A valine on a helix of baseplate assembly protein J, a target of bacterial origin, is the landmark of this binding site. Two helices of the starting design, an 81-residue minibinder, meet over it, and one of them also runs along the target's neighbouring strands.

Target sequence: MRDARAISPSPANVTVSILSTEGDGTATEALLNTVRAVLNAEDTRPVADRLTVQSARIVTWRLNAKLYFYPGPESEPILAAAESSFRKWLAEQGLIGQDVALSAIAAALHVHGVQRVEIIEPTQNMAISDIQAARCESFTISEGGRNE

Starting binder sequence: SPLARGIREVQRMLLIIANAGPRAKQLYLESSRMFAGKSKAAKEPEQVALYLAASRILHVKYEQARAREKARKAKKGGHHQ

The two are predicted to dock like this:
Amino acid sequence: MRDARAISPSPANVTVSILSTEGDGTATEALLNTVRAVLNAEDTRPVADRLTVQSARIVTWRLNAKLYFYPGPESEPILAAAESSFRKWLAEQGLIGQDVALSAIAAALHVHGVQRVEIIEPTQNMAISDIQAARCESFTISEGGRNE
Amino acid sequence: SPLARGIREVQRMLLIIANAGPRAKQLYLESSRMFAGKSKAAKEPEQVALYLAASRILHVKYEQARAREKARKAKKGGHHQ
Repeated sequence: MRDARAISPSPANVTVSILSTEGDGTATEALLNTVRAVLNAEDTRPVADRLTVQSARIVTWRLNAKLYFYPGPESEPILAAAESSFRKWLAEQGLIGQDVALSAIAAALHVHGVQRVEIIEPTQNMAISDIQAARCESFTISEGGRNE
Repeated sequence: SPLARGIREVQRMLLIIANAGPRAKQLYLESSRMFAGKSKAAKEPEQVALYLAASRILHVKYEQARAREKARKAKKGGHHQ
């Protein structure tokens, strides 16, 4: 399980959303049923009056970005470093309720040797609700040129 | 099994809290932190899921209890402090 988030949409209600580490992040019904059985067990008296256990709703996105380099080192090592930095950011990103921000993507790609980052897709920030999680399903990171 | 043990631990804590009266607020917080730690230490995905979900629910219950206490004190605010 990659993440879980509990909210109280009204005074007598709690909703728990679960984000799996497997697949696209959708929690299996088997996992959801295990959690439901434990937390709604009659003999333990539920902590909340009404508990909803659900999978986090997955919102997919794709990256298309171009990197512009300073004159100097071969672009291939810089592209590889930018992709590695982006993959590291992705591994920590996409928790429940975390927006996809263009500035955060740009910061992840802006490694040493990069002059600027052009994000072609997505075209705007993605607001992610407290029952949703974003998943980057694919990405393309390419050289835009060597501009000064 | 590790999952069966985890289930018993969560159920026992929920029962303790249900009978804690005024101490429930602090127990919600302490148990939330305890289960967050157990979630990080657990090896099996189902056990991780159980502990993390329990931790998150208990934290919401703590915040609700804290909000009720704050509202109660605000209604009595002219006599408290």

That valine is the target's Val38. Binder helix 1 approaches it with Ile7 and Val10, and helix 3 with Leu50. Every structure and effect on binding described here is a computed estimate, presumably reasonable but not measured. Each step mutates the current lead, the best binder so far, which at first is the starting design.

Step 1 combines Leu50Ser, Leu52Ile and Arg56Ile on helix 3. Leu50 rests on target Val38, Leu52 covers target Met1, Asp3 and Ala4, and Arg56 hydrogen-bonds to that alanine's backbone. The variant probably binds less strongly. It has no reliable predicted placement, plausibly because a nonpolar contact and a hydrogen bond are given up together.

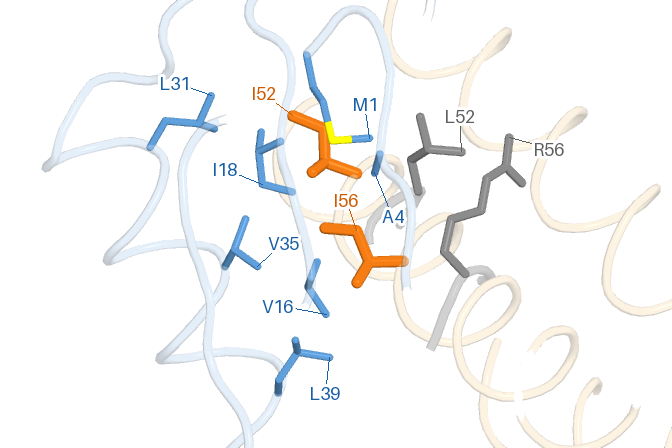
Arg56Ile and Leu52Ile near target Met1, Ala4 and Val16, with old side chains gray, new ones orange and target residues blue. Dashes in these pictures mark polar contacts in a single prediction; some don't hold up in repeat predictions, and the text doesn't count them.

Step 2 pairs Ala53Glu with Arg56Val. Ala53 grazes several nonpolar target residues, including Val16, Val35 and Leu39, while Arg56 bonds to target Ala4. Against the current lead, the prediction is weaker binding. No clear docking emerges. A carboxylate may be costly in such greasy surroundings, though losing the arginine could also be responsible.

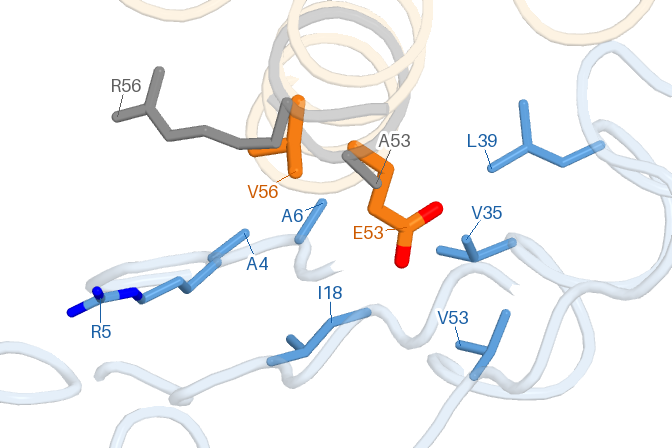
Arg56Val and Ala53Glu with target Ala4, Ile18, Val35 and Leu39.

In step 3, Gln11Ser shortens a residue that brushes target Val38, Ala41 and Thr44, and Leu50Ala trims a partner of that same valine. The model says the pair weakens the interface. The binder's position becomes uncertain, perhaps because alanine cannot cover Val38 as leucine does.

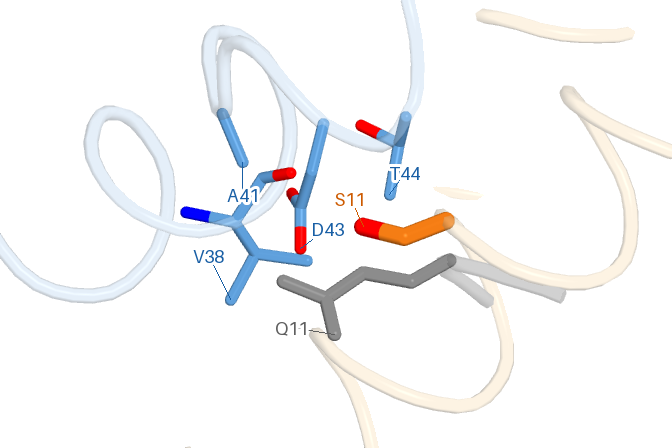
Gln11Ser beside target Val38, Ala41, Asp43 and Thr44.

Step 4 takes Gln11Ser with Tyr28Met and Val60Thr. Gln11 is only lightly engaged, whereas Tyr28 leans on target Val47 and Val60 on target Ala6. Checked in silico, this looks like a downgrade. There is no dependable complex to inspect, so the three effects cannot be separated.

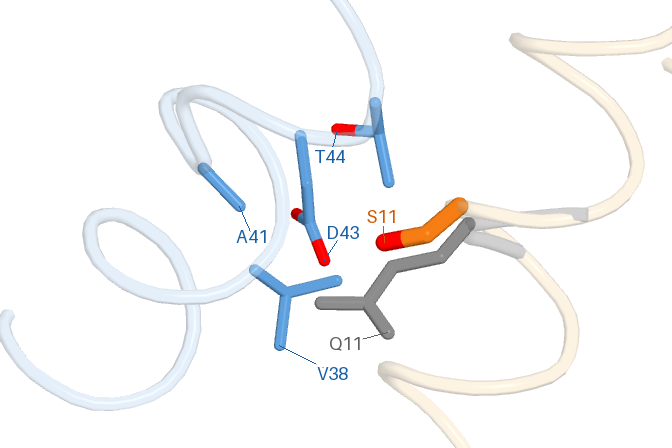
Gln11Ser and the target's Val38, Ala41, Asp43 and Thr44.

Step 5 makes Leu50Asp, over target Val38, and Ala54Gln, where the alanine just reaches target Leu39. This variant is expected to bind less strongly, and it finds no convincing fit. A likely reason is that polar groups must shed water to lie on these aliphatic residues, which offer no hydrogen bonds in return.

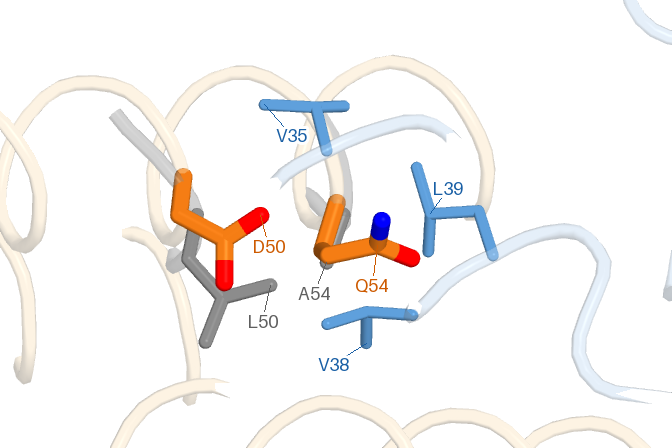
Ala54Gln and Leu50Asp facing target Val35, Val38 and Leu39.

Step 6 brings Leu3Asp, Gln11Ile and Ala49Leu. Leu3 lies on target Thr34, Gln11 skims the region of target Val38, and Ala49 meets target Met1 and Leu31. Relative to the current lead, computed binding is weaker. With the binding mode unresolved, contacts cannot show which mutation is responsible.

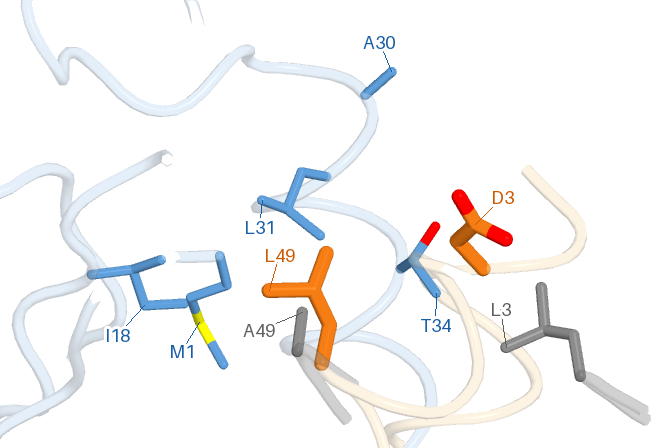
Ala49Leu and Leu3Asp with target Met1, Ile18, Leu31 and Thr34.

Step 7 tries Leu3Tyr, next to target Thr34, and Ile57Val, where isoleucine sits among target Val16, Leu39 and Leu51. The model says the interface stays about as strong, and the lead is unchanged. Tyr3 adds a hydrogen bond to target Thr34, Val57 lets go of target Leu51, and binder Val60 and Gln64 settle against target Ser8. Small gains and losses may cancel.

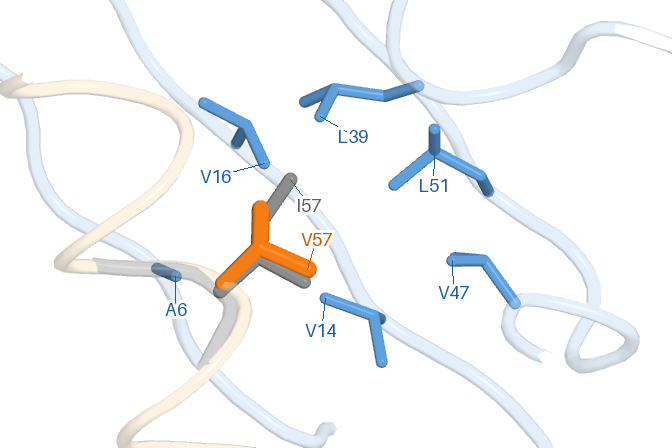
Ile57Val among target Val14, Val16, Leu39 and Leu51.

Step 8 joins Leu52Lys to Lys61Arg. Leu52 covers target Met1, Asp3 and Ala4, and Lys61 hydrogen-bonds to the backbone of target Val47. In silico, the pair looks like a poorer binder, with no settled placement. Lysine may replace leucine's compact nonpolar surface badly, although the arginine could contribute.

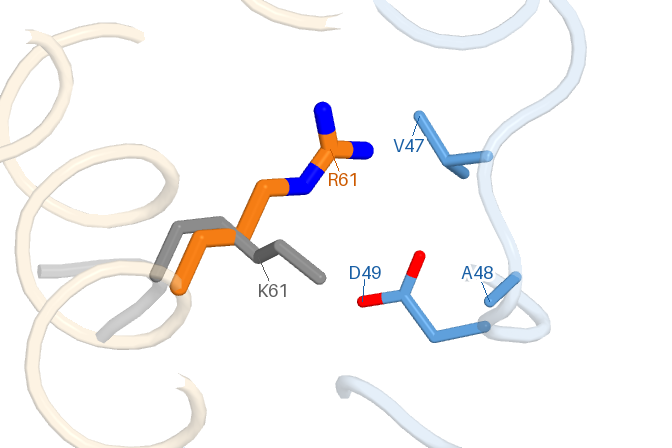
Lys61Arg near target Val47, Ala48 and Asp49.

Step 9 puts two rings on helix 1, Leu3Phe and Val10Phe, at positions touching target Thr34 and Val38 respectively. The variant probably binds more weakly, and the model cannot place it with confidence. Position 3 accepts a ring in step 7, so crowding at position 10 is the likelier cause.

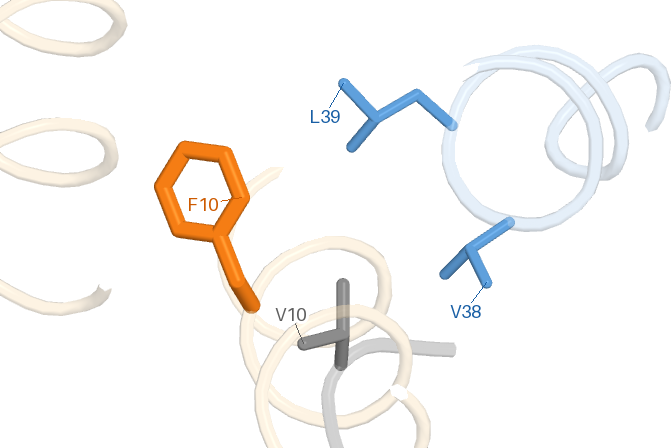
Val10Phe beside target Val38 and Leu39.

Step 10 moves to the beginning of helix 3 with Pro45Glu and Glu46Asp. Pro45 has no lasting contact, and Glu46 only grazes target Leu31 and Thr34. Against the current lead, predicted binding is stronger, and both mutations are carried forward. Glu45 reaches target Arg2 and Leu31 and hydrogen-bonds to target Ser20 and the Thr21 backbone, while Asp46 remains peripheral. These bonds plausibly outweigh repulsion from target Glu22 and the loss of binder Lys61's backbone bond, though neither mutation is tested alone.

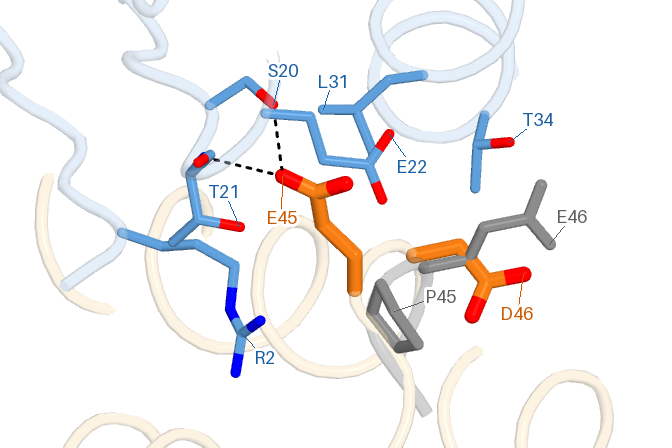
Pro45Glu and Glu46Asp with target Arg2, Ser20, Thr21, Glu22 and Leu31.

Step 11 makes Val10Ile and Gln11Tyr, whose side chains in the current lead rest on target Val38 and Thr44 respectively. The model says this weakens the interface. Yet both contacts survive, and Tyr11 adds a hydrogen bond to target Asp43. The contacts do not explain the result.

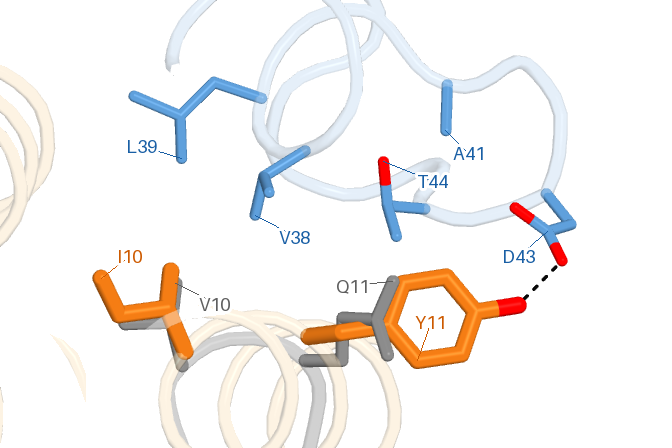
Gln11Tyr and Val10Ile near target Val38, Asp43 and Thr44.

Step 12 combines Ile7Val and Lys61Met. Ile7 presses on target Val38, while Lys61 lies along target Val47 and forms a salt bridge with target Asp49. Checked computationally, this looks like a large downgrade. No trustworthy complex forms, perhaps because methionine cannot pair with the aspartate and valine offers less nonpolar reach.

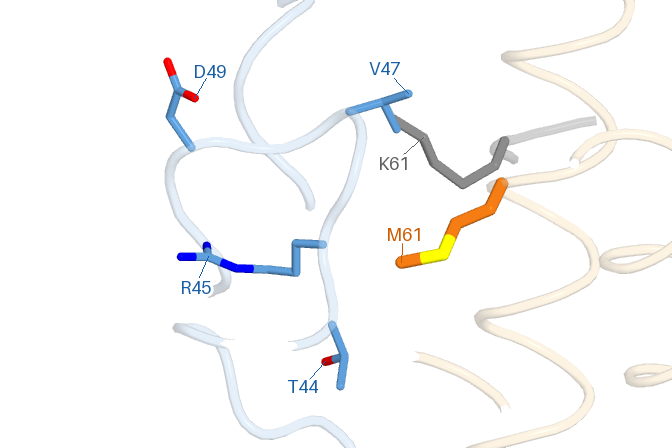
Lys61Met with target Thr44, Arg45, Val47 and Asp49.

Step 13 introduces Leu14Phe, at a position currently without a steady partner, and Leu52Asp, over target Asp3 and Ala4. The variant is predicted to bind far less strongly and has no well-defined placement. Asp52 would put like charge beside target Asp3, but since the Lys52 variant also falls behind, lost nonpolar packing may be the common cause. Phe14 could contribute too.

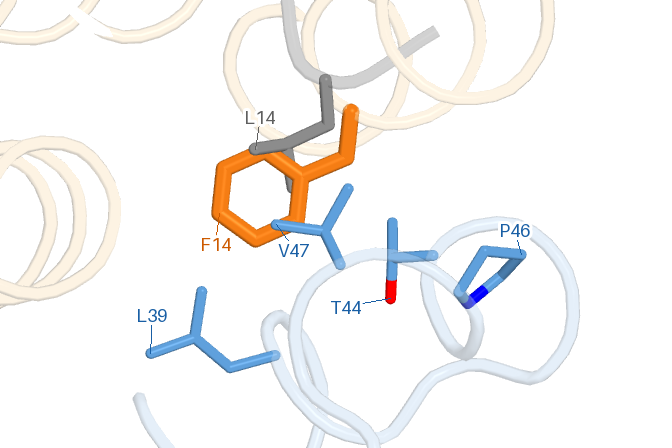
Leu14Phe near target Leu39, Thr44, Pro46 and Val47.

Step 14 tests Asp46Phe and Arg56Asp. Asp46 brushes target Leu31 and Thr34, while Arg56 now makes a salt bridge to target Asp3 as well as its bond to target Ala4. Compared with the current lead, modelled binding is much weaker. The docking is unresolved, but charge reversal at 56 would be expected to turn attraction into repulsion.

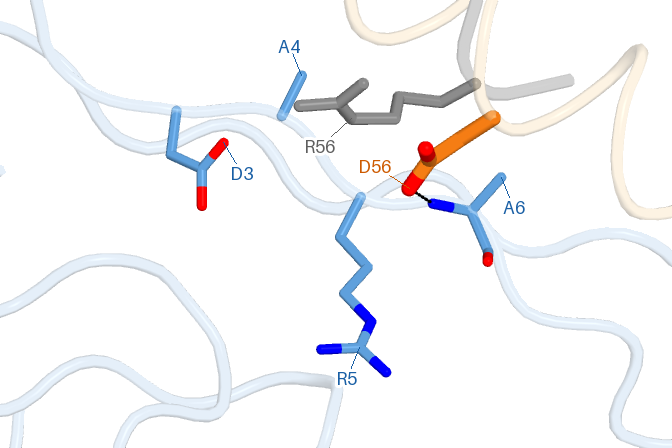
Arg56Asp beside target Asp3, Ala4, Arg5 and Ala6.

Step 15 applies Arg56Ser and Lys61Ile to the partners of target Asp3 and Asp49 respectively. The model says the interface weakens greatly, and it offers no firm arrangement. Neither replacement can form a salt bridge, which suggests that at least one of these long, basic side chains matters.

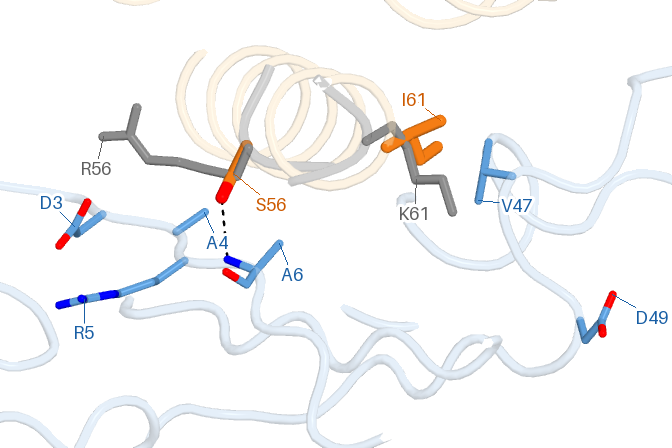
Arg56Ser and Lys61Ile with target Asp3, Ala4, Val47 and Asp49.

Step 16 makes Leu15His and Val48Ser. Leu15 has no consistent contact, and Val48 lies against target Arg2. In silico, this looks like a large upgrade, and it becomes the current lead. His15 only skims target Asp43 and Thr44, and Ser48 target Met1. Elsewhere, binder Ile7, Asp46 and Leu50 gain packing on target Thr34, Leu31 and Val35 respectively, as binder Glu45 leaves that leucine. Polar residues at the rim may let the helices seat better, but the direct contacts hardly explain so large an effect.

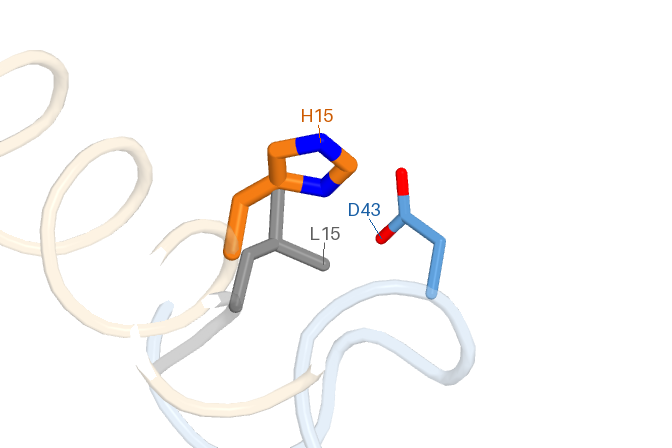
Leu15His next to target Asp43.

Step 17 pairs Leu3Val with Glu45Ala. Leu3 now scarcely reaches target Thr34, while Glu45 hydrogen-bonds to target Met1, Ser20 and Thr21. The variant is expected to bind much less strongly. Val3 keeps the same faint touch, but Ala45 makes no stable contact. The lost hydrogen bonds are the likely cause, in agreement with step 10.

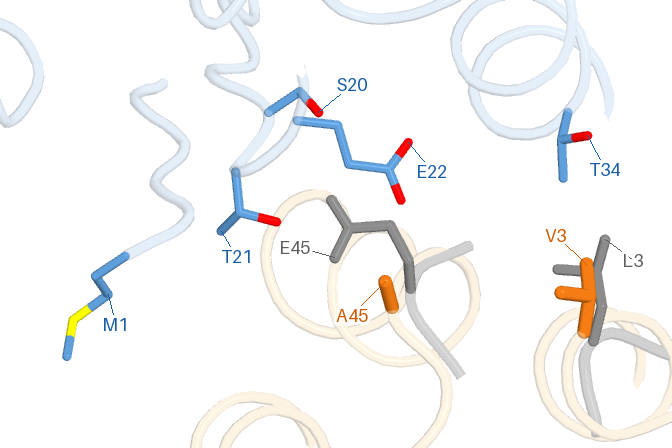
Glu45Ala and Leu3Val with target Met1, Ser20, Thr21 and Thr34.

Step 18 brings His15Lys, at the fringe of target Asp43 and Thr44, and Ile57Tyr, on target Val16, Leu39 and Leu51. Against the current lead, the prediction is stronger binding, so both are kept. Tyr57 retains those partners and adds target Val14, while Lys15 grazes target Glu42. Binder Arg56 and Val60 gain packing along the target's Arg5 to Ser8 stretch, although binder Glu45 loses some hydrogen bonds. Broader cover of the nonpolar patch may account for the gain.

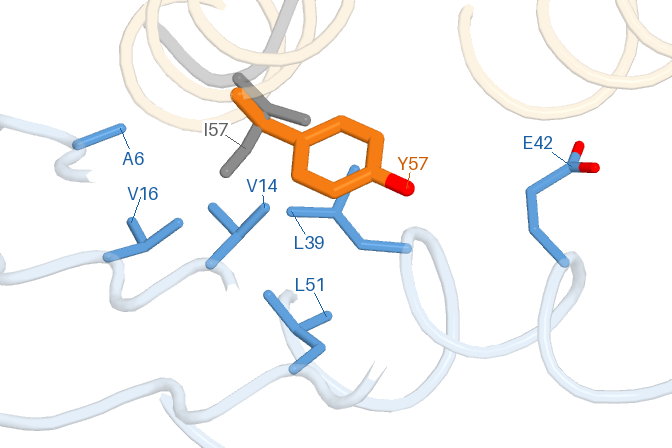
Ile57Tyr among target Val14, Val16, Leu39 and Leu51.

Step 19 combines Tyr28Gln, Ala49Leu and Tyr57Met. Tyr28 no longer has a regular partner, Ala49 touches target Met1 and Leu31, and Tyr57 spans the patch just described. The model says the interface strengthens, and all three are retained. Leu49 reaches target Arg2, Asp3, Ile18 and Leu31, Met57 keeps only target Leu39 and Leu51, and Gln28 stays unengaged. Binder Glu45 regains its bonds to target Ser20 and the Thr21 backbone. Fuller packing at 49 may help, but Ala49Leu also appears in the weaker variant of step 6, so any benefit depends on context or is masked there.

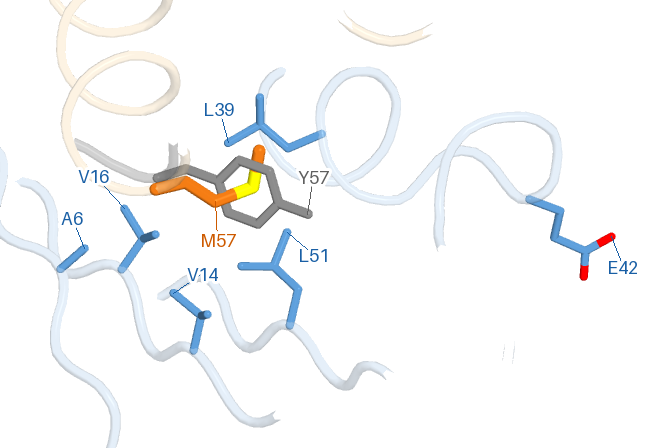
Tyr57Met with target Val14, Val16, Leu39 and Leu51.

The step 19 variant is the best overall and is predicted to bind far better than the start, with a confidently modelled interface. It carries Leu15Lys, Tyr28Gln, Pro45Glu, Glu46Asp, Val48Ser, Ala49Leu and Ile57Met.

Final binder sequence: SPLARGIREVQRMLKIIANAGPRAKQLQLESSRMFAGKSKAAKEEDQSLLYLAASRMLHVKYEQARAREKARKAKKGGHHQ

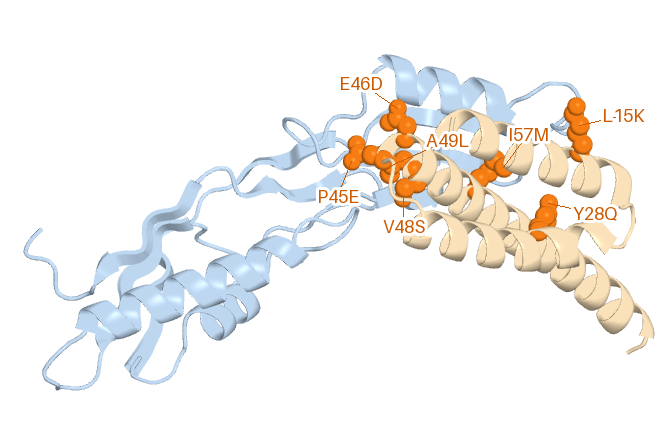
The final complex, with the target pale blue, the binder pale orange and side chains that differ from the start as orange spheres.

Because mutations come in groups, preferences at single positions remain inferences. The predictions favor a nonpolar centre, with binder Ile7, Val10 and Leu50 around target Val38, binder Leu49 on target Ile18 and Leu31, and binder Leu52 and Val60 along the target's Asp3 to Ser8 stretch. Position 57 accepts several largely hydrophobic shapes against target Leu39.

Around that centre, they favor polar partners: a glutamate at 45 for target Ser20 and Thr21, a serine at 48 for target Arg2, lysines at 15 and 61 for target Asp43 and Asp49, and a glutamine at 64 for target Ser8. Every variant that replaces binder Arg56 or Lys61 ranks lower, so both are best retained. The predictions argue against small or polar residues at 50, charge at 52 or 53, extra bulk at 10, and stripping position 45 of its hydrogen-bonding side chain.